A phenylalanine sits on a strand of the target, a bacterial DUF4440 domain-containing protein, just before a glycine-rich turn. That turn, its flanking strands, a threonine-bearing loop and nearby helical residues form the site for a 63-residue helical minibinder. All structures and binding changes here are computed, and none has been checked by experiment.

Target sequence: MLATTPLEAVKELDDALERGDLEAVLSFYEDDAVVVVEPGRLARGKKDLGEFFTYLFTLTPSARQIKTRVIEAGNIALFISKWVFSGFDGNGQPISREAIATCVFRKNADEKWRLVIDNSFGPAILETTDP

Starting binder: MTLVEQFREMIERLEGAEPSEREELRRESRALRDAAFARGGKLSPEEGAVVMEFLRVYREILA

Structure prediction before any mutation:
Amino acid sequence: MLATTPLEAVKELDDALERGDLEAVLSFYEDDAVVVVEPGRLARGKKDLGEFFTYLFTLTPSARQIKTRVIEAGNIALFISKWVFSGFDGNGQPISREAIATCVFRKNADEKWRLVIDNSFGPAILETTDP
Amino acid sequence: MTLVEQFREMIERLEGAEPSEREELRRESRALRDAAFARGGKLSPEEGAVVMEFLRVYREILA
């Protein structure tokens, strides 16, 4: 069961996210991976990612992939997904957000796919914040 | 049962849980969480408060 595809990696990552398993979540990222934490803000490298995911776990997060496409070119893959984030804010209100993710995976020498760029906001990062 | 009553009951079950009950309680807790999302609309302050308590207990016992 070694041919984890990028999609299989996302499914396992989503499960790890939901159960709050920081070590498992981070294992799906390259050491110098970049995560878009919100449009215009990046977390870079395992330390910053660890802080981000520790915060994210306080929201009791869940991710659901609605529709996915993967384009593989050798050891690089472009992952595009319509997905929903779900969680709870600090007042216990349920929150959810639908987005289009555009992420880059790399297959390493151990034959596993890991995220290099996790852009869960996709093209929305082109938008500027107005009033 | 109201949403508040459902969450309060689950909190009590979680706080009294034996190790052998944890798998079932994880499943039921997920279903209750999903029901809060499916309800739609804004939760009352009382509903939000009980959800926050549930999440805290869930993380301490099942996470």
């Amino acid at each position: 069961m070694l041919a984890t595809t990028p999609l299989e990696a996302v499914k396992e990552l989503d499960d790890a996210l939901e159960r709050g398993d920081l070590e498992a979540v981070l294992s799906f990222y390259e050491d110098d991976a970049v995560v878009v934490v919100e449009p215009g803000r990046l977390a870079r490298g395992k330390k910053d990612l660890g802080e981000f995911f520790t915060y994210l776990f306080t929201l009791t997060p869940s991710a659901r992939q609605i529709k996915t496409r993967v384009i593989e070119a050798g050891n690089i893959a472009l992952f595009i997904s319509k997905w929903v984030f779900s969680g709870f804010d600090g007042n216990g209100q349920p929150i959810s957000r639908e987005a289009i993710a555009t992420c880059v995976f790399r297959k390493n020498a151990d034959e596993k796919w890991r995220l290099v760029i996790d852009n869960s906001f996709g093209p929305a990062i082109l938008e500027t914040t107005d009033p | 049962m109201t949403l508040v009553e459902q969450f309060r009951e689950m909190i009590e079950r979680l706080e009294g849980a034996e190790p052998s009950e944890r798998e079932e309680l994880r499943r039921e807790s997920r279903a209750l969480r999903d029901a809060a999302f499916a309800r739609g609309g804004k939760l009352s302050p009382e509903e939000g408060a009980v959800v926050m308590e549930f999440l805290r207990v869930y993380r301490e016992i099942l996470a």

At the start, binder R33 in helix 2 forms a salt bridge with target E18, hydrogen-bonds to the backbone of target T60 and rests against target F88. Binder F37 covers target S86, G87, F88 and P94, while binder loop residue L43 touches target P94 and makes a backbone hydrogen bond to target Q93. In binder helix 3, V51 meets target F88, L55 meets target T60 and F88, and M52 lies along the target turn at G90, N91 and G92. Each mutant is compared with the parent sequence, meaning the best design so far.

The R33->A, K42->N mutant is a predicted setback. Alanine cannot supply the arginine's contacts with target E18, T60 and F88, and the binder can no longer be placed reliably. Binder loop residue K42 only grazes target Q93, so truncating R33 is the likelier cause, though the substitutions are not separated.

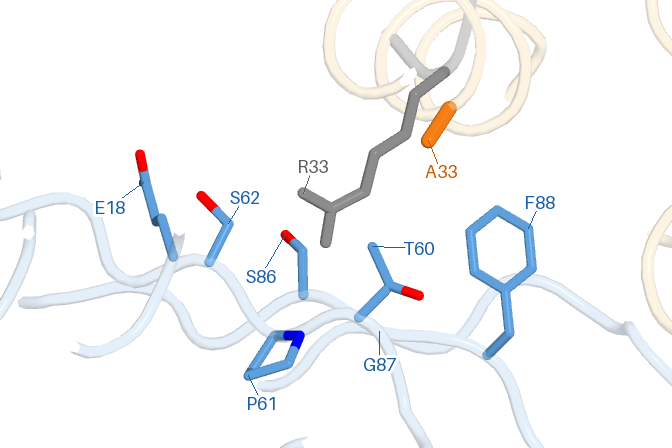
R33->A near target E18, T60 and F88, with the old side chain gray, the new one orange and target residues blue. Only one of the repeated predictions is pictured each time, with dashes for its possible hydrogen bonds; the description keeps to bonds found in a majority of the models.

For E24->R with M52->R, the computed verdict is destabilizing for binding. Binder E24 in helix 2 has no lasting target contact, whereas M52 lines the target turn. Both substitutions make the binder more positive, but without a dependable model of the complex, neither can be blamed.

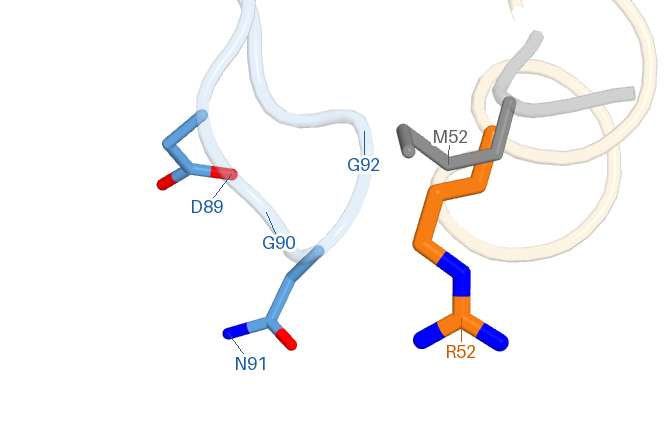
M52->R beside target G90, N91 and G92.

The E23->R, R33->K mutant is expected to bind about as well as the parent sequence. Binder position 23 makes no steady contact either way. Lysine keeps the contact with target F88 while giving up the bonds to target E18 and T60, which suggests that the hydrocarbon stem at position 33 matters more than arginine's polar tip.

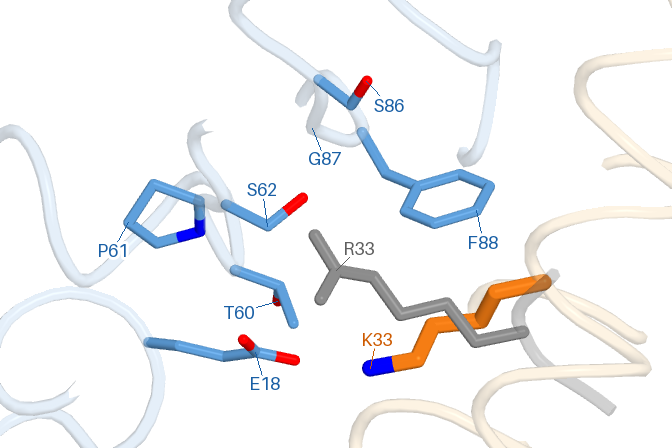
R33->K near target E18, T60 and F88.

M52->R alone is modelled as a probable wash. Arginine exchanges methionine's broad contact along the turn for packing and a backbone hydrogen bond at target N91. Binder L43 and Y58 also gain contacts with target Q93 and T60, respectively. The earlier loss therefore seems to involve E24->R, alone or in combination.

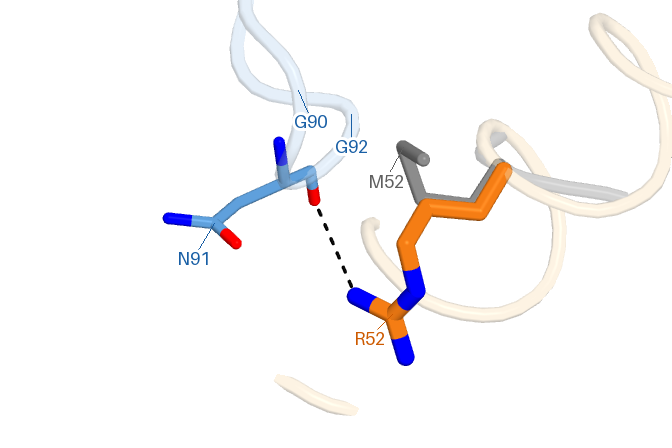
M52->R at target G90, N91 and G92, with the old binder laid onto the new pose.

In the calculations, G48->H appears to compromise binding. This helix 3 glycine just brushes target N91 and G92, and the mutant has no well-defined placement. A bulky ring plausibly crowds the turn where glycine leaves room.

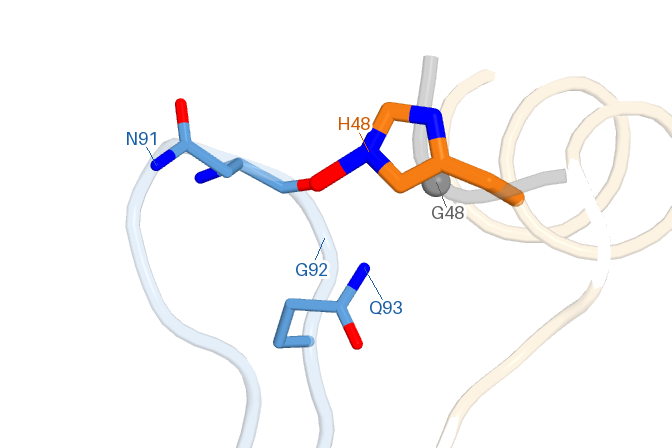
G48->H beside target N91, G92 and Q93.

F37->Y with L43->Y amounts to a predicted neutral change. Of the phenylalanine's contacts, binder Y37 keeps only target S86, while Y43 retains the backbone bond to target Q93 and the contact with target P94. Binder R30 newly meets target E18, so gains may offset losses.

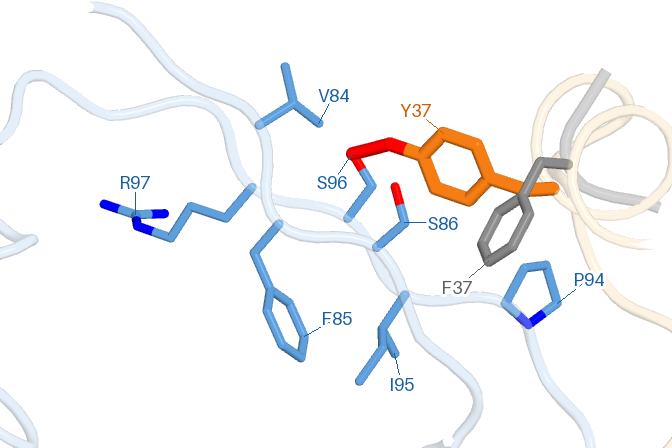
F37->Y near target S86, P94 and S96.

The computed verdict on R33->M with A63->M is stabilizing for binding, and this mutant becomes the parent sequence. Binder M33 keeps a nonpolar contact with target F88, and the terminal M63 reaches target R19, where alanine had no steady partner. Binder R30 now lies against target E18 and hydrogen-bonds to the backbone of target P61, apparently taking over the polar role of R33. Neither substitution can be credited alone.

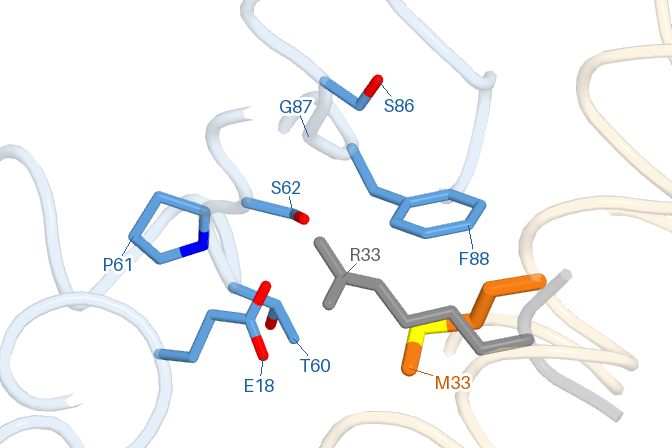
R33->M near target E18, P61 and F88.

The E21->D mutant is predicted to bind about as well as the parent sequence. Neither acidic side chain engages the target from this position in helix 2. A contact between binder F37 and target I95 disappears without evident cost.

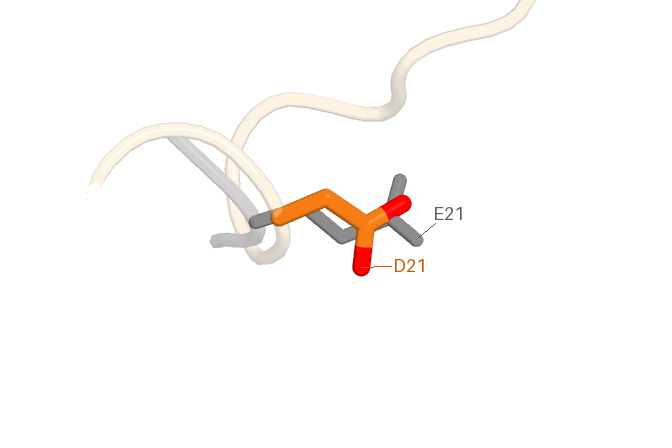
E21->D, with no target residue close enough to be drawn.

Y58->F with R59->L is modelled as a probable large impairment. In the parent sequence, both helix 3 residues engage target T60, Y58 by packing and R59 by a hydrogen bond. The mutant lacks both polar groups and finds no reliable placement. Loss of the hydrogen bond is a reasonable explanation, but the tyrosine hydroxyl may also matter.

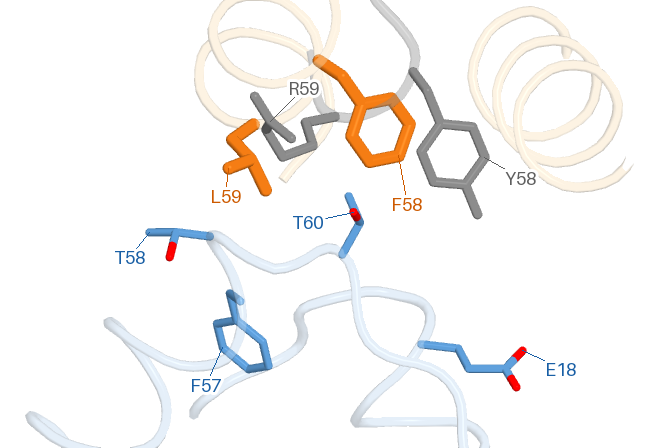
Y58->F and R59->L near target F57, T58 and T60.

By computation, R30->G appears to compromise binding severely. Binder R30 now provides a salt bridge to target E18 as well as the bond to the target P61 backbone. Glycine can make neither and may also loosen helix 2, and the model yields no trustworthy complex.

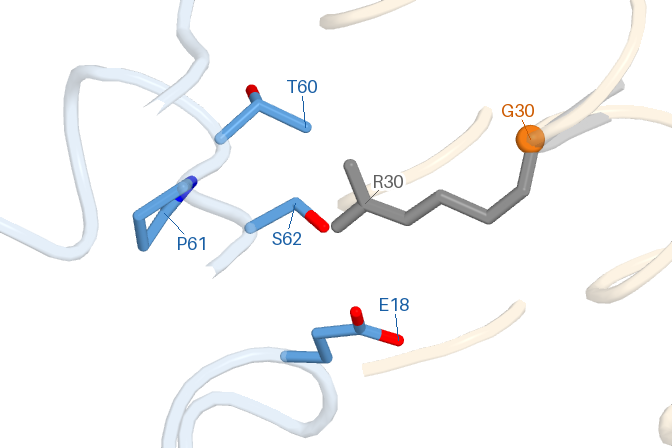
R30->G near target E18 and P61, with the mutant laid onto the earlier pose.

D34->P with F37->M is a large predicted setback, leaving the binder's position uncertain. Binder D34 has no steady target contact, but proline is likely to distort helix 2. Methionine also removes the flat ring that spans target S86 to F88, P94 and I95. Either substitution could be responsible.

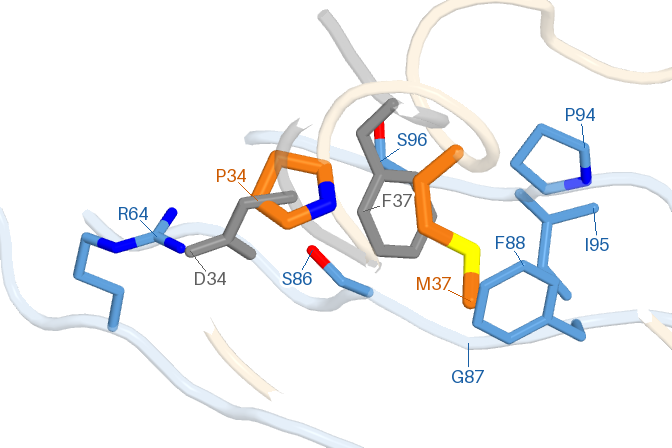
D34->P and F37->M near target S86, F88 and P94, with the mutant laid onto the earlier pose.

For R30->S, the computed verdict is strongly destabilizing for binding. Again no dependable complex emerges. Serine is polar but short and uncharged, so together with glycine it suggests that engaging target E18 and P61 takes arginine's reach and charge.

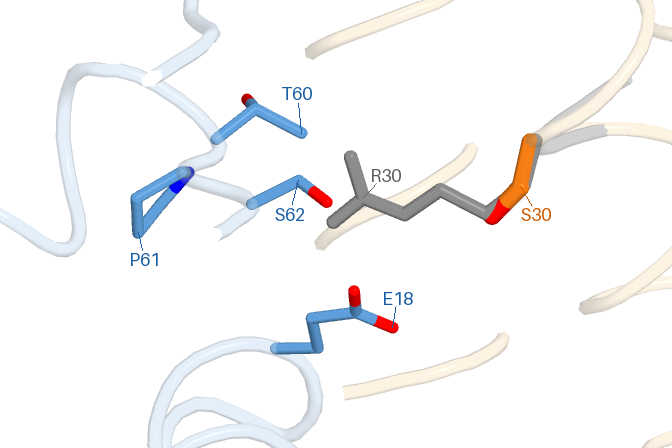
R30->S near target E18 and P61, with the mutant laid onto the earlier pose.

Made in the current parent sequence, M52->R is predicted to give more avid binding, and it is carried forward. Methionine and arginine both lie against target N91, and binder F37 loses its contact with target I95, so the contacts do not explain the gain. The same substitution is neutral in the starting binder, so its value seems to depend on the surrounding sequence.

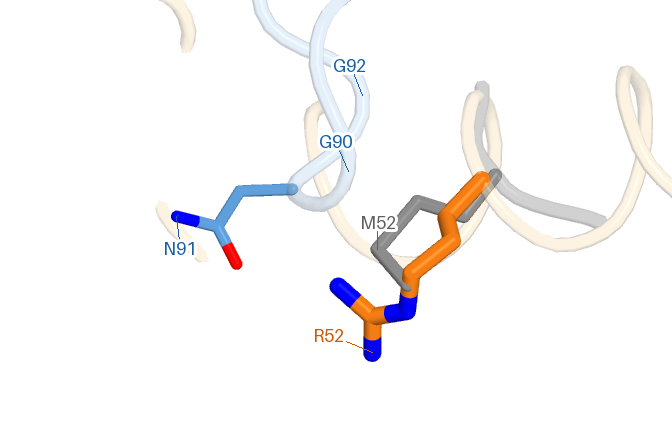
M52->R beside target G90, N91 and G92.

L43->F is modelled as a probable major impairment. Leucine fits against target Q93 and P94 while its backbone bonds to Q93, and the mutant cannot be positioned with confidence. Ring size alone is a doubtful explanation, because tyrosine is tolerated here alongside F37->Y in the starting binder.

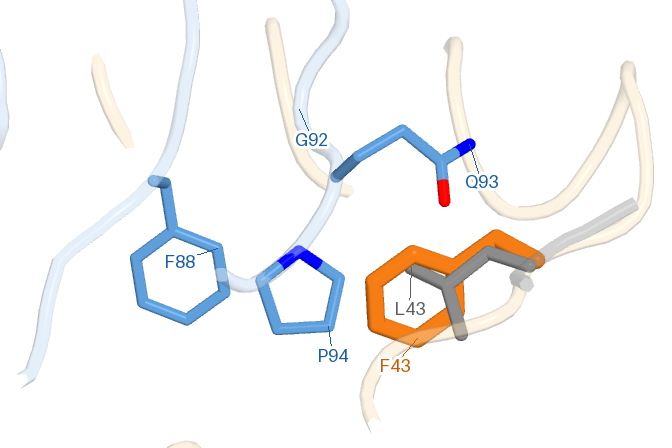
L43->F near target Q93 and P94, with the mutant laid onto the earlier pose.

In the calculations, L43->R appears to weaken binding greatly. Arginine keeps none of leucine's contacts, including the backbone bond to target Q93, and binder F37 loses target S86 and G87. A charged side chain seemingly unseats the loop, with effects that extend to helix 2.

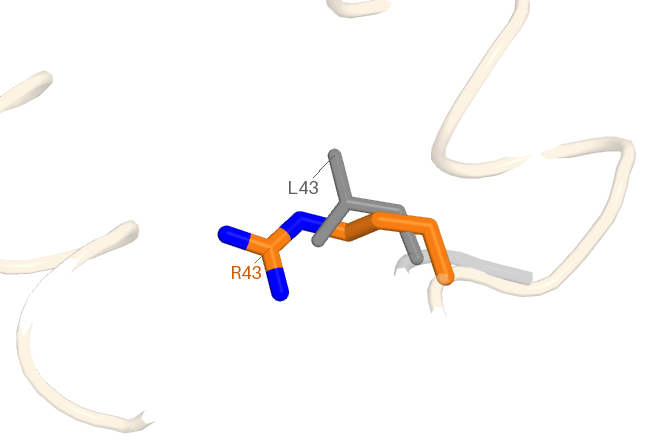
L43->R, with the old binder laid onto the new pose and no target residue close enough to be drawn.

V51->Q is a large predicted setback. Valine's packing against target F88 and G92 gives way to a hydrogen bond to the G92 backbone. Binder R26, R30 and F37 gain contacts, but binder L43 loses its bond to target Q93 and its contact with target P94. The new interactions apparently cannot replace a compact nonpolar fit and a seated loop.

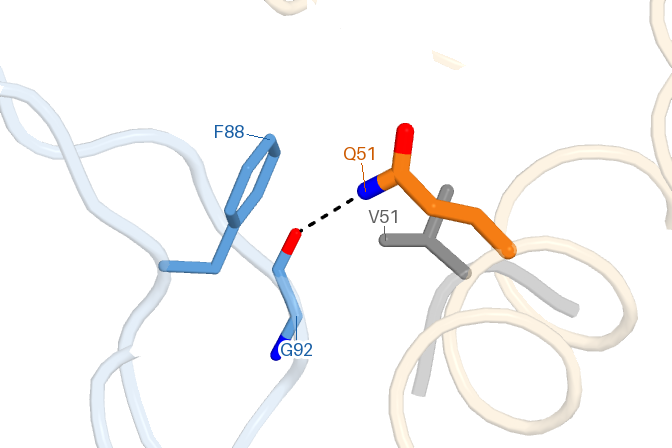
V51->Q beside target F88 and G92.

The computed verdict on A36->V is stabilizing for binding, and the mutant becomes the parent sequence. Alanine in helix 2 only skims target F88 and P94, whereas valine sits against both, and binder F37 gains target S96. The two added methyl groups probably fill a small hydrophobic gap between the rings.

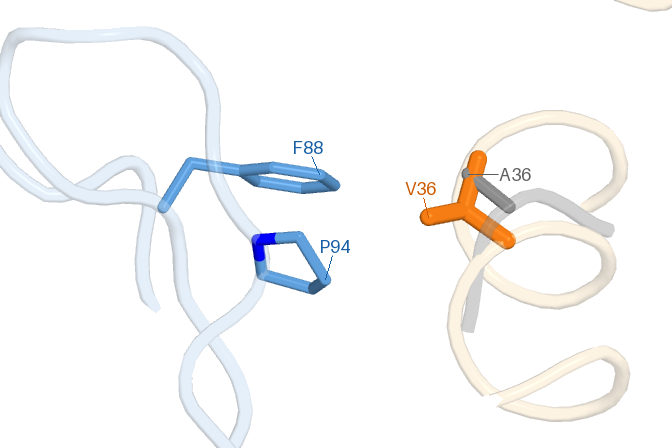
A36->V beside target F88 and P94.

The Y58->Q mutant is expected to bind far less avidly than the parent sequence. Glutamine scarcely reaches target T60, on which tyrosine rests, and binder L43 loses its packing against target Q93. With binder R59 unchanged, the result suggests that the broad ring at position 58 contributes in its own right.

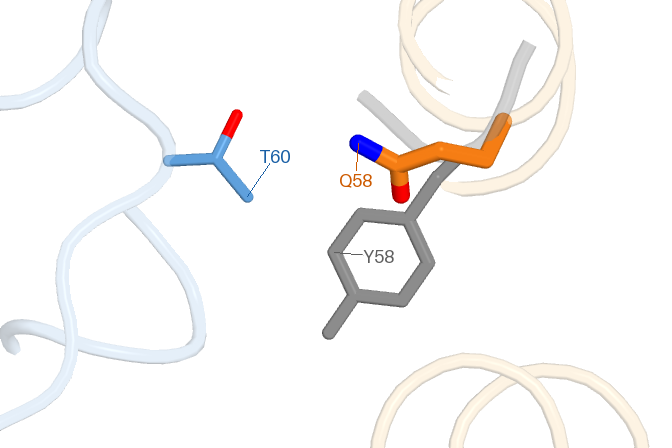
Y58->Q beside target T60.

K42->P is modelled as a probable wash and is not kept. Either residue only grazes target Q93, and the binder loop seems to accommodate proline. Binder M63 gains target F57, while binder F37 loses target S96.

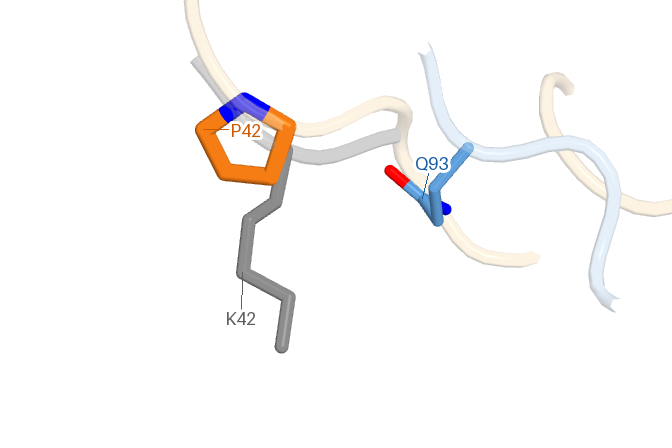
K42->P beside target Q93.

The best design overall carries R33->M, A36->V, M52->R and A63->M. It is predicted to bind far better than the starting binder, and its interface is modelled with confidence.

Final binder: MTLVEQFREMIERLEGAEPSEREELRRESRALMDAVFARGGKLSPEEGAVVREFLRVYREILM

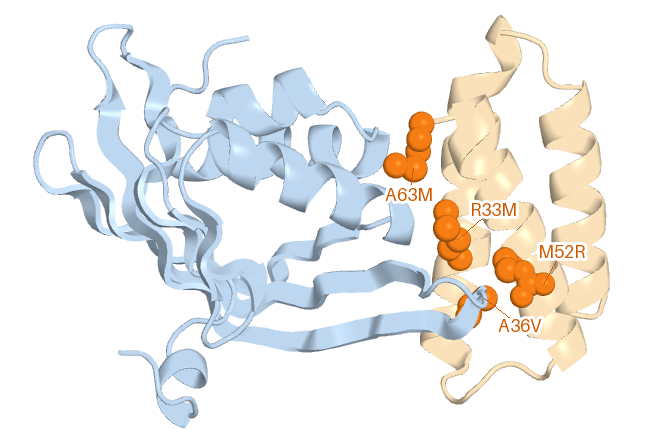
The final complex, with the target pale blue, the binder pale orange and the side chains that differ from the start as orange spheres.

The predictions favor a binder that surrounds target F88 and P94 with nonpolar side chains: M33, V36 and the aromatic F37 from helix 2, L43 from the loop, and V51 and L55 from helix 3. They also favor keeping the L43 backbone bonded to target Q93. Beside this patch, they call for a long, positive side chain at binder position 30 to reach target E18 and P61, and for an aromatic ring at 58, probably with a hydrogen-bond donor at 59, against target T60. Binder R52 helps in one background only, and the contribution of M63 is not separated from that of M33. The changes to avoid are shortening binder R30, putting glutamine at 51 or 58, replacing L43 with arginine or phenylalanine, and adding bulk at G48. Proline within helix 2 is also suspect, although it is tested only together with the loss of F37.